The target is aspartate dehydrogenase from Sporofaciens musculi.

Target sequence: MFHLFRKTKINPVTEKYDPNIQKPVLRCSICTGEQVAGFKDLHTGKFTDIMLIRNEKDLEAFKEQYGVTELTKEF

Starting antibody Fv, with heavy chain (HC) and light chain (LC) each numbered sequentially: VH: QVQLVQSGAEVKKPGSSVKVSCKASGYTISSSPMHWVRQAPGQGLEWIGYIYSSFDVTEYNQNFKDKATITADESTNTAYMELSSLRSEDTAFYFCARRDVGKAYWGQGTTVTVSS VL: DIQLTQSPSSLSASVGDRVTMSCKSSQSVYGWLIDEDLLAWYQQKPGKAPKLLIYWASNLQSGVPSRFSGSGSGTDFTLTISSLQPEDIATYYCHQYVSLSTFGGGTKLEIK

Co-folded model of the target and the binder:
Amino acid sequence: MFHLFRKTKINPVTEKYDPNIQKPVLRCSICTGEQVAGFKDLHTGKFTDIMLIRNEKDLEAFKEQYGVTELTKEF
Amino acid sequence: QVQLVQSGAEVKKPGSSVKVSCKASGYTISSSPMHWVRQAPGQGLEWIGYIYSSFDVTEYNQNFKDKATITADESTNTAYMELSSLRSEDTAFYFCARRDVGKAYWGQGTTVTVSS
Amino acid sequence: DIQLTQSPSSLSASVGDRVTMSCKSSQSVYGWLIDEDLLAWYQQKPGKAPKLLIYWASNLQSGVPSRFSGSGSGTDFTLTISSLQPEDIATYYCHQYVSLSTFGGGTKLEIK
């Protein structure tokens, strides 16, 4: 299984996330087919890039790894 | 204001290589993919590949996998494309382009001329 | 690889005419992640970088005149200029970005 995590991530989101402080987000672009999955801090709005999503298999791997059922799409 | 400024025109002999730069300002190049596109004289647009440096990803058009090498230097906010084993059919106008955040931004283009 | 075939390769029309041009893809350009057809239209004038006109097959880019519109779905797409203007002389490219990236061969538009 080949997945594209951020190369410079020093403190990656662990295998679990805290829904009280962060939400899973798919950051979308109108000009490319690749999107970025990560977590948005509910307080600050800061997005943490976790994984490059190129296809449905990448998205399912992100969901499984982090215990995520749904991501909010944001542009 | 996002700007992509490319290096100047190059004249090269067959068999040599060339490295074109694309310096970004107004954003951090690691935050979105940087694409390279060429256009031979009088011809259409041809996609070469992209780099998404924050994920250490490069992807290439099949026709360019043995021709082009795309890299980025995050410390200078500059992307590069190197073409190897130049041939006359590599004579073209080469563009860098950012394709994220709701807009498409293009560099001004770099002419590469390959002649004996 | 997804191939894009544009037709006609060149086209001549008068100011005020309705102009249409076609882009056909060898396979679907539907993007499952964002539920849109990932097809764009670009305008390119000689010596200039391409300019984005339409994204997601039918969405007009900000700052582009409303006489431009895109339509179609699946594998068949059309760019329409409702009333041709002198400044619309250009070559028009379709572009898919669902699987890597591919440009069509272009439609060169001239004004009589």

Every structure and outcome here is predicted, and none comes from a measurement.

## Step 1

The HC substitutions are S to N at position 54 and R to G at position 99. HC S54 shares a backbone hydrogen bond with target K7, and HC R99 rests against target C31.

Predicted binding is improved, and both carry forward. HC N54 hydrogen-bonds to target D49, while HC P33 and H35 now reach target E34. Removing the bulky arginine may let these neighbors settle closer.

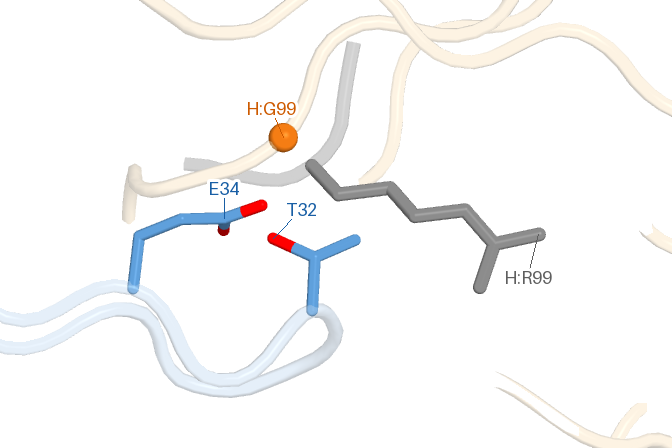
HC R to G at position 99 appears with the old residue gray, the new orange, and target T32 and E34 blue. Throughout, dashed lines are the polar contacts of just the one model drawn; only those that persist from model to model count as bonds in the text.

## Step 2

HC takes F to N at position 55 and D to E at position 100. The phenylalanine covers target V36 and D49 through L52. The aspartate salt-bridges target R27, and its backbone bonds to target S29 and T32.

Predicted binding is greatly reduced. No reliable pose emerges, so lost hydrophobic packing is only a possible explanation.

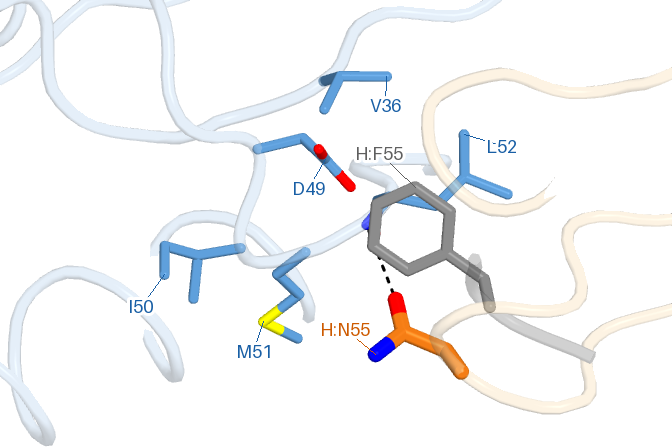
HC F to N at position 55 is shown with target V36 and D49 through L52.

## Step 3

HC changes H to G at position 35 and Y to I at position 52. The histidine contacts target T32 and E34; the tyrosine hydrogen-bonds to target R27 and lies against V36 and L52.

The pair underperforms badly in silico. The pose shifts, HC G35 makes no lasting contact, and HC I52 meets target E34. Neither replacement has a hydrogen-bonding side chain, which probably loosens the anchoring.

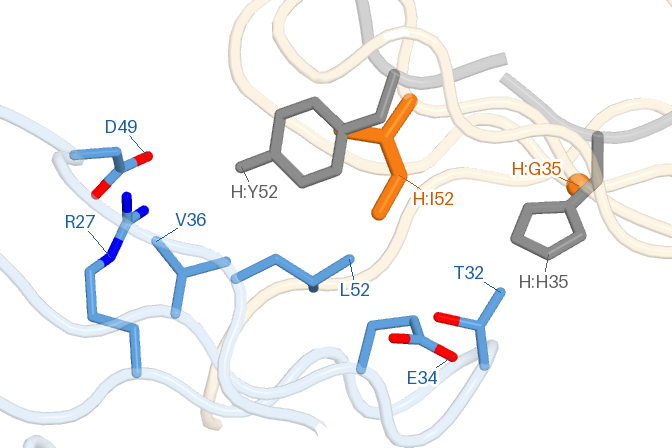
HC H to G at position 35 and Y to I at position 52 appear with target R27, T32 and E34.

## Step 4

The HC substitutions are K to Y at position 103 and A to I at position 104. The originals only graze target I30 and C31, respectively.

Together they are predicted to diminish binding. HC Y103 meets target T32 while HC H35 loses it, suggesting that added bulk displaces an existing contact.

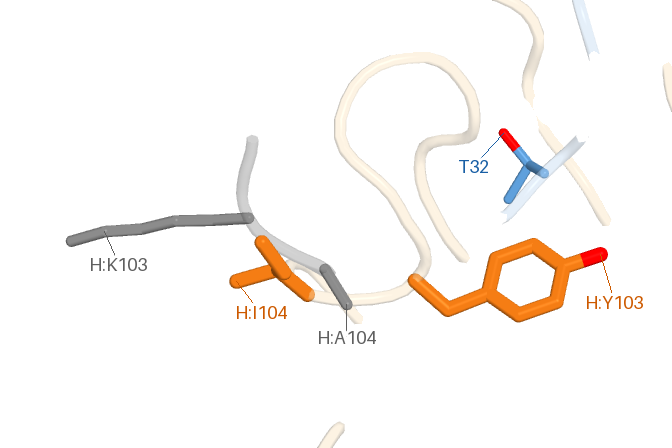
HC K to Y at position 103 and A to I at position 104 appear with target T32.

## Step 5

HC Y to R at position 52 accompanies LC L to I at position 33. The tyrosine contacts target R27, V36 and L52; the leucine, target L26, Q35 and K73.

Predicted binding is sharply reduced. LC I33 preserves the leucine's contacts. HC R52 salt-bridges target E34 and D49 but approaches target R27, so repulsion and lost ring packing may outweigh those gains.

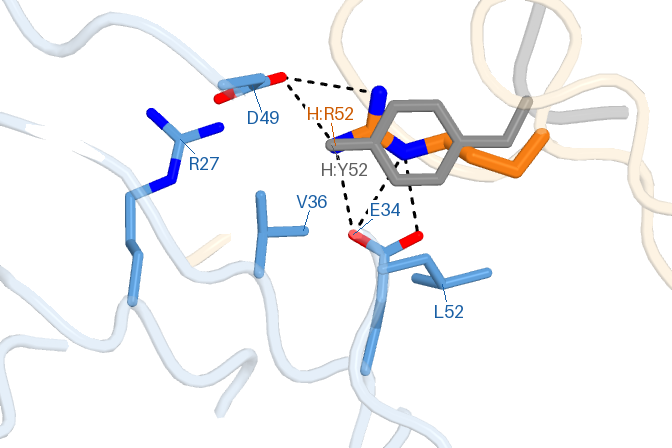
HC Y to R at position 52 is drawn with target R27, E34 and D49.

## Step 6

HC Y to R at position 52 now comes with HC N to D at position 54. The tyrosine bonds to target R27, the asparagine to target D49.

This combination underperforms in silico. HC R52 again nears target R27. HC D54 contacts target R6 and K7 but sits close to D49, so both replacements risk repulsion.

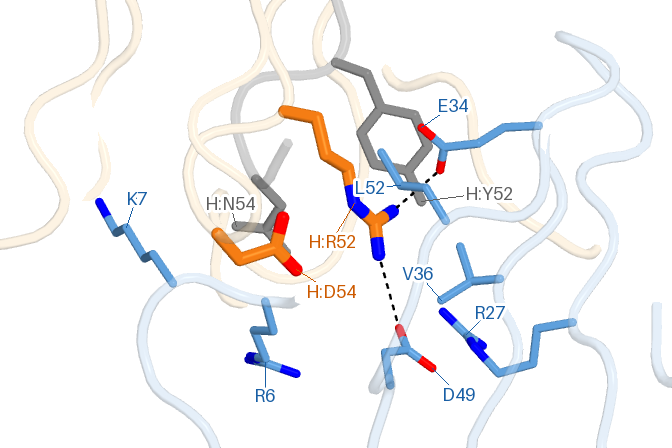
HC Y to R at position 52 and N to D at position 54 appear with target K7, R27 and D49.

## Step 7

HC Y to N at position 52 joins LC Y to H at position 55. The HC tyrosine contacts target R27, V36 and L52; the LC tyrosine leans on target I30.

Predicted binding is strongly reduced. LC H55 still touches target I30, whereas HC N52 turns to target E34, apparently too short to reach the tyrosine's partners.

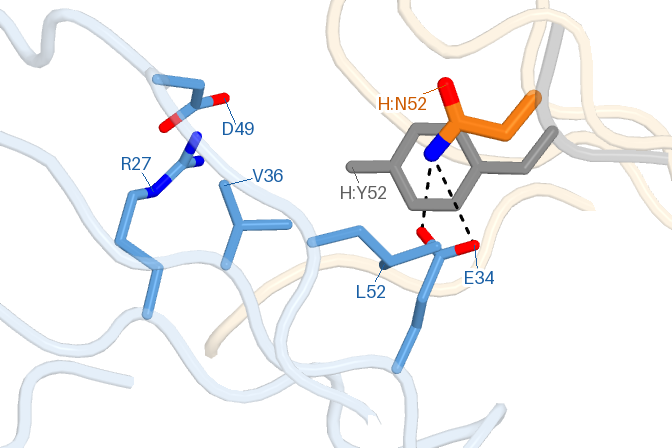
HC Y to N at position 52 is shown with target R27, E34 and V36.

## Step 8

HC takes G to D at position 99 and A to P at position 104. The glycine brushes target S29, T32 and E34, and the alanine target C31.

The variant underperforms in silico. HC P104 rests on target C31. HC D99 hydrogen-bonds to target S29 and T32, but placing an acid beside target E34 may cost more than these bonds return.

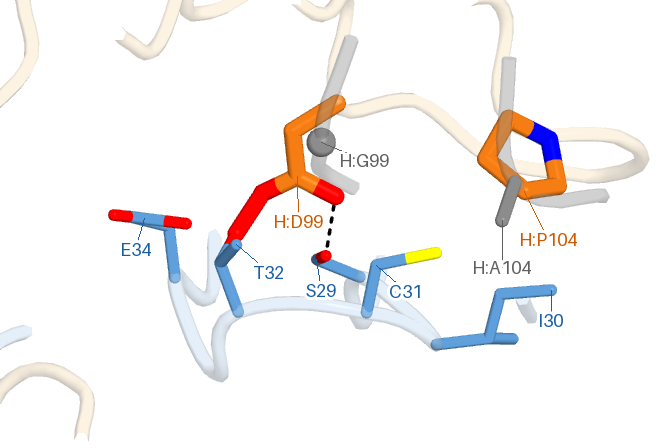
HC G to D at position 99 and A to P at position 104 appear with target S29, C31 and E34.

## Step 9

The HC substitutions are P to Y at position 33 and F to K at position 55. The proline touches target E34; the phenylalanine, target V36 and D49 through L52.

Predicted binding is greatly reduced. HC Y33 reaches target V36. HC K55 bonds to the target backbone but loses target V36 and M51, consistent with this patch preferring a hydrophobic ring.

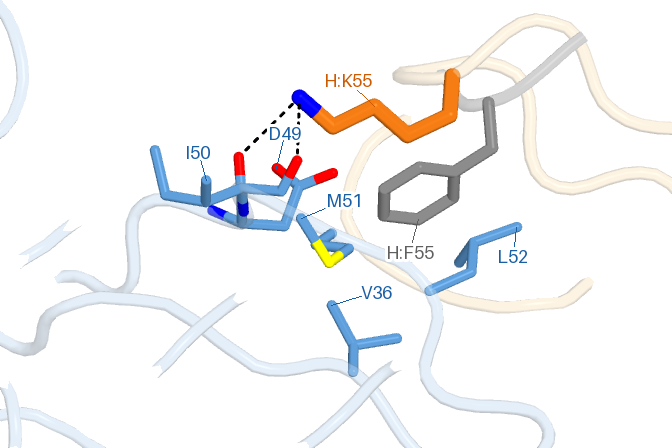
HC F to K at position 55 is drawn with target V36 and D49 through L52.

## Step 10

HC changes F to Y at position 55 and D to F at position 100. The original phenylalanine covers that same patch, and the aspartate pairs with target R27.

These changes are predicted to diminish binding. Both new rings pack widely, yet HC S31 and Y52 lose their hydrogen bonds to target R27. Extra packing seems not to compensate.

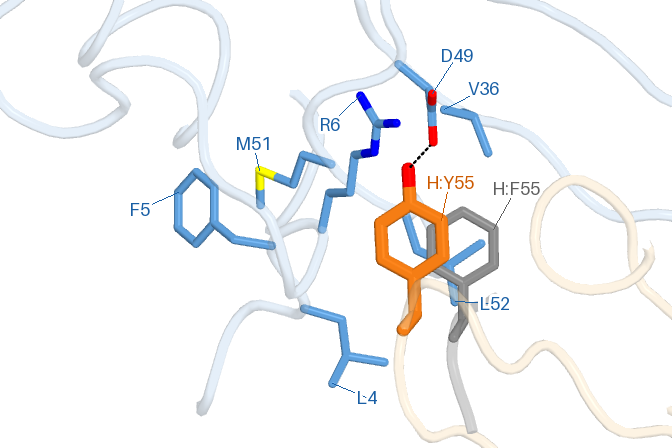
HC F to Y at position 55 appears with target F5, V36, D49 and M51.

## Step 11

HC takes P to A at position 33 and K to E at position 103. The proline lies against target E34, and the lysine grazes target I30.

The pair outperforms the best design so far in silico and carries forward. Both replacements keep those contacts, while HC Y52 and N54 engage target D49 further. Any benefit appears indirect.

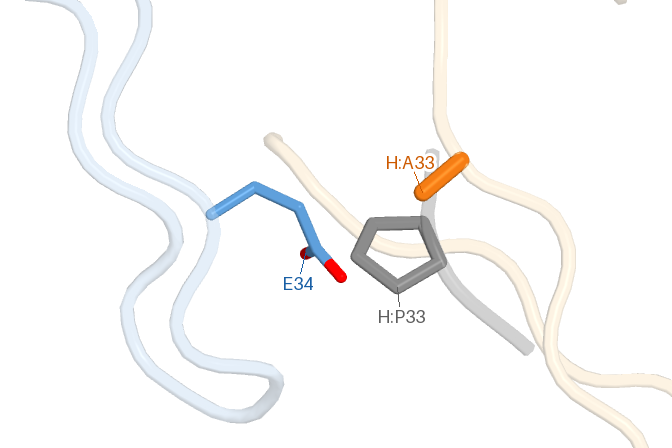
HC P to A at position 33 is shown with target E34.

## Step 12

The LC substitutions are Y to W at position 55 and Y to F at position 97. Both tyrosines touch target I30; LC Y97 also bonds to its backbone and covers target C31 through G33.

Predicted binding is essentially unchanged, and neither is kept. LC W55 adds target F75, while LC F97 retains the packing without the hydrogen bond. The ring may matter more than its hydroxyl.

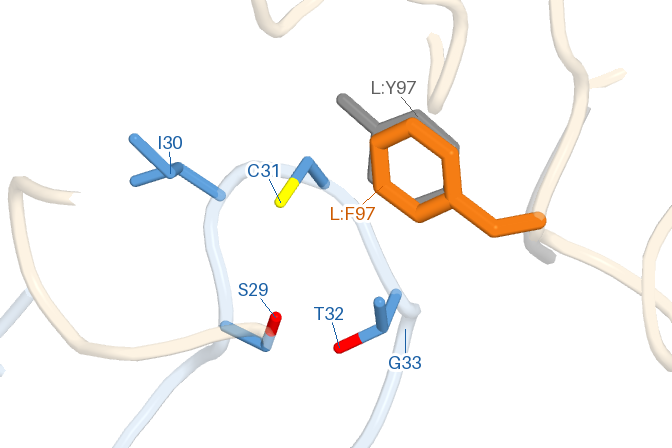
LC Y to F at position 97 is drawn with target S29 through G33.

## Step 13

HC changes S to H at position 53 and D to V at position 100. The originals bond through their backbones to target K7 and S29, respectively.

Predicted binding stays about level, and neither carries forward. HC H53 has no stable contact and HC V100 only skims the target, suggesting that neither original is essential.

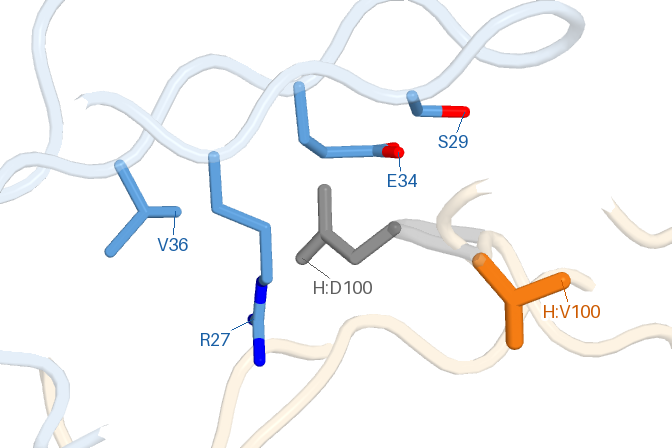
HC D to V at position 100 appears with target R27, S29 and E34.

## Step 14

HC takes S to Q at position 53 and V to G at position 101. The serine's backbone bonds to target K7; the valine brushes target S29 and I30.

The pair is predicted to boost binding and is kept. Neither replacement makes much contact, and salt bridges to target K7 disappear. However, HC G99 bonds to target S29 and LC L52 reaches target I30, perhaps because glycine lets the loop settle.

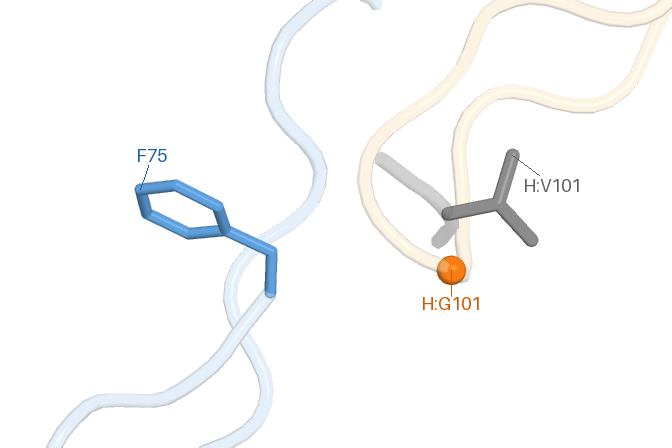
HC V to G at position 101 is shown with target F75.

## Step 15

The HC substitutions are S to Y at position 31 and Y to Q at position 52. Both originals hydrogen-bond to target R27, and the tyrosine also engages target V36 and D49.

Predicted binding is sharply reduced. HC Y31 keeps its backbone bond and adds target R6 and D49, but HC Q52 scarcely reaches the target, the likelier cause.

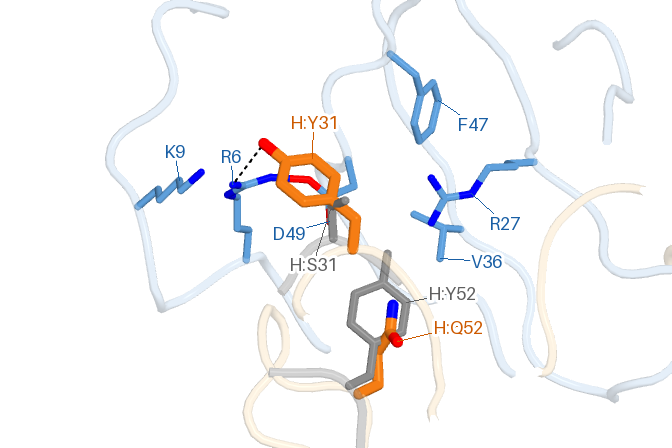
HC S to Y at position 31 and Y to Q at position 52 appear with target R6, R27 and D49.

## Step 16

LC changes Y to K at position 55 and W to I at position 56. Both rings touch target I30, and the tryptophan also meets target C28 and F75.

The variant underperforms in silico. Both replacements contact only target F75, so uncovering hydrophobic target I30 probably contributes.

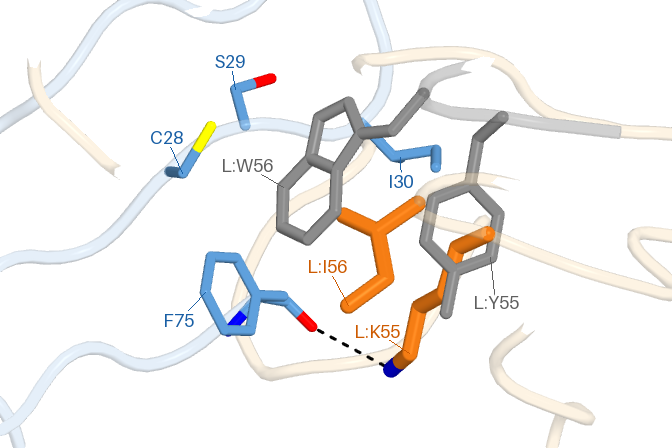
LC Y to K at position 55 and W to I at position 56 appear with target I30 and F75.

## Step 17

HC takes S to R at position 32 and Y to W at position 52. The serine grazes target R27; the tyrosine hydrogen-bonds to target R27 and D49.

Predicted binding is reduced. HC W52 lies against target E34, V36 and L52 without those bonds, and HC R32 brings positive charge beside target R27. Either could be responsible.

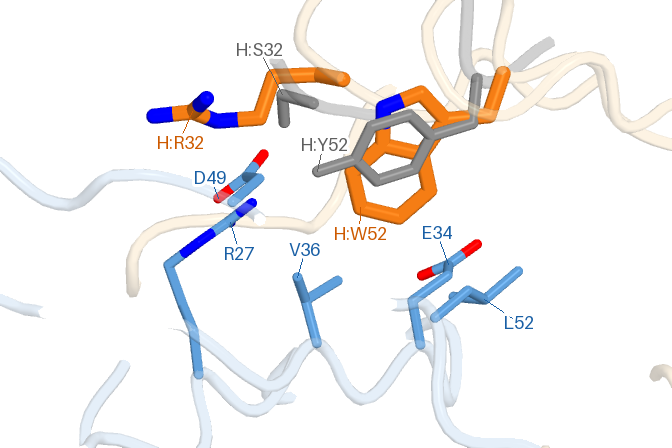
HC S to R at position 32 and Y to W at position 52 appear with target R27, E34 and V36.

## Step 18

The LC substitutions are L to Y at position 33 and Y to R at position 97. The leucine contacts target L26, Q35, I53 and K73; the tyrosine covers target I30 through G33.

The pair underperforms in silico. LC Y33 trades target Q35 and I53 for L59. LC R97 salt-bridges target E34 but leaves I30 and C31, and the lost packing plausibly dominates.

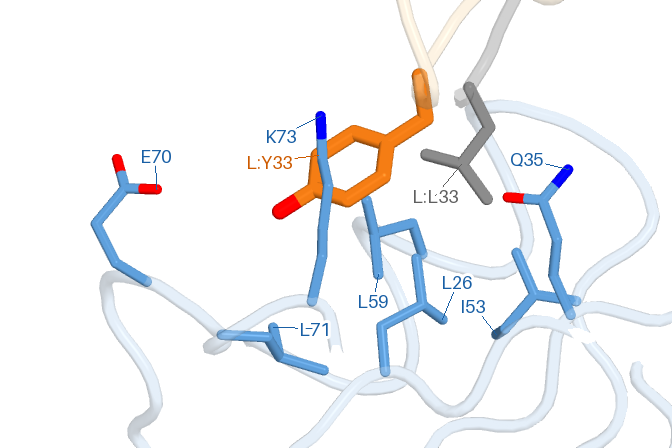
LC L to Y at position 33 is drawn with target L26, L59 and K73.

## What the predictions favor

The best design comes from step 14 and far outperforms the start in silico. It carries HC A33, Q53, N54, G99, G101 and E103.

Final sequence: VH: QVQLVQSGAEVKKPGSSVKVSCKASGYTISSSAMHWVRQAPGQGLEWIGYIYQNFDVTEYNQNFKDKATITADESTNTAYMELSSLRSEDTAFYFCARGDGGEAYWGQGTTVTVSS VL: DIQLTQSPSSLSASVGDRVTMSCKSSQSVYGWLIDEDLLAWYQQKPGKAPKLLIYWASNLQSGVPSRFSGSGSGTDFTLTISSLQPEDIATYYCHQYVSLSTFGGGTKLEIK

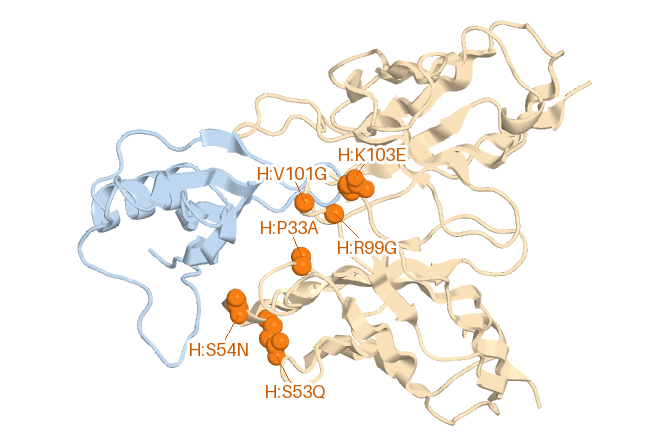
The final complex shows the target pale blue, the binder pale orange and changed side chains as orange spheres.

Because substitutions come in pairs, individual preferences are inferences. The predictions favor tyrosine at HC 52, combining a ring against target V36 with hydrogen bonds to target R27 and D49, and phenylalanine at HC 55 over the largely hydrophobic patch around target M51. Polar HC H35 and N54 suit target E34 and D49. Small residues are favored at HC 33, 99, 101 and 104, while HC 100 appears to tolerate valine.

On LC, the predictions favor aromatic rings at 55, 56 and 97 around target I30, and leucine at 33 against target L26 and Q35. They disfavor positive charge near target R27, added acids beside target E34 or D49, and trading ring packing for salt bridges.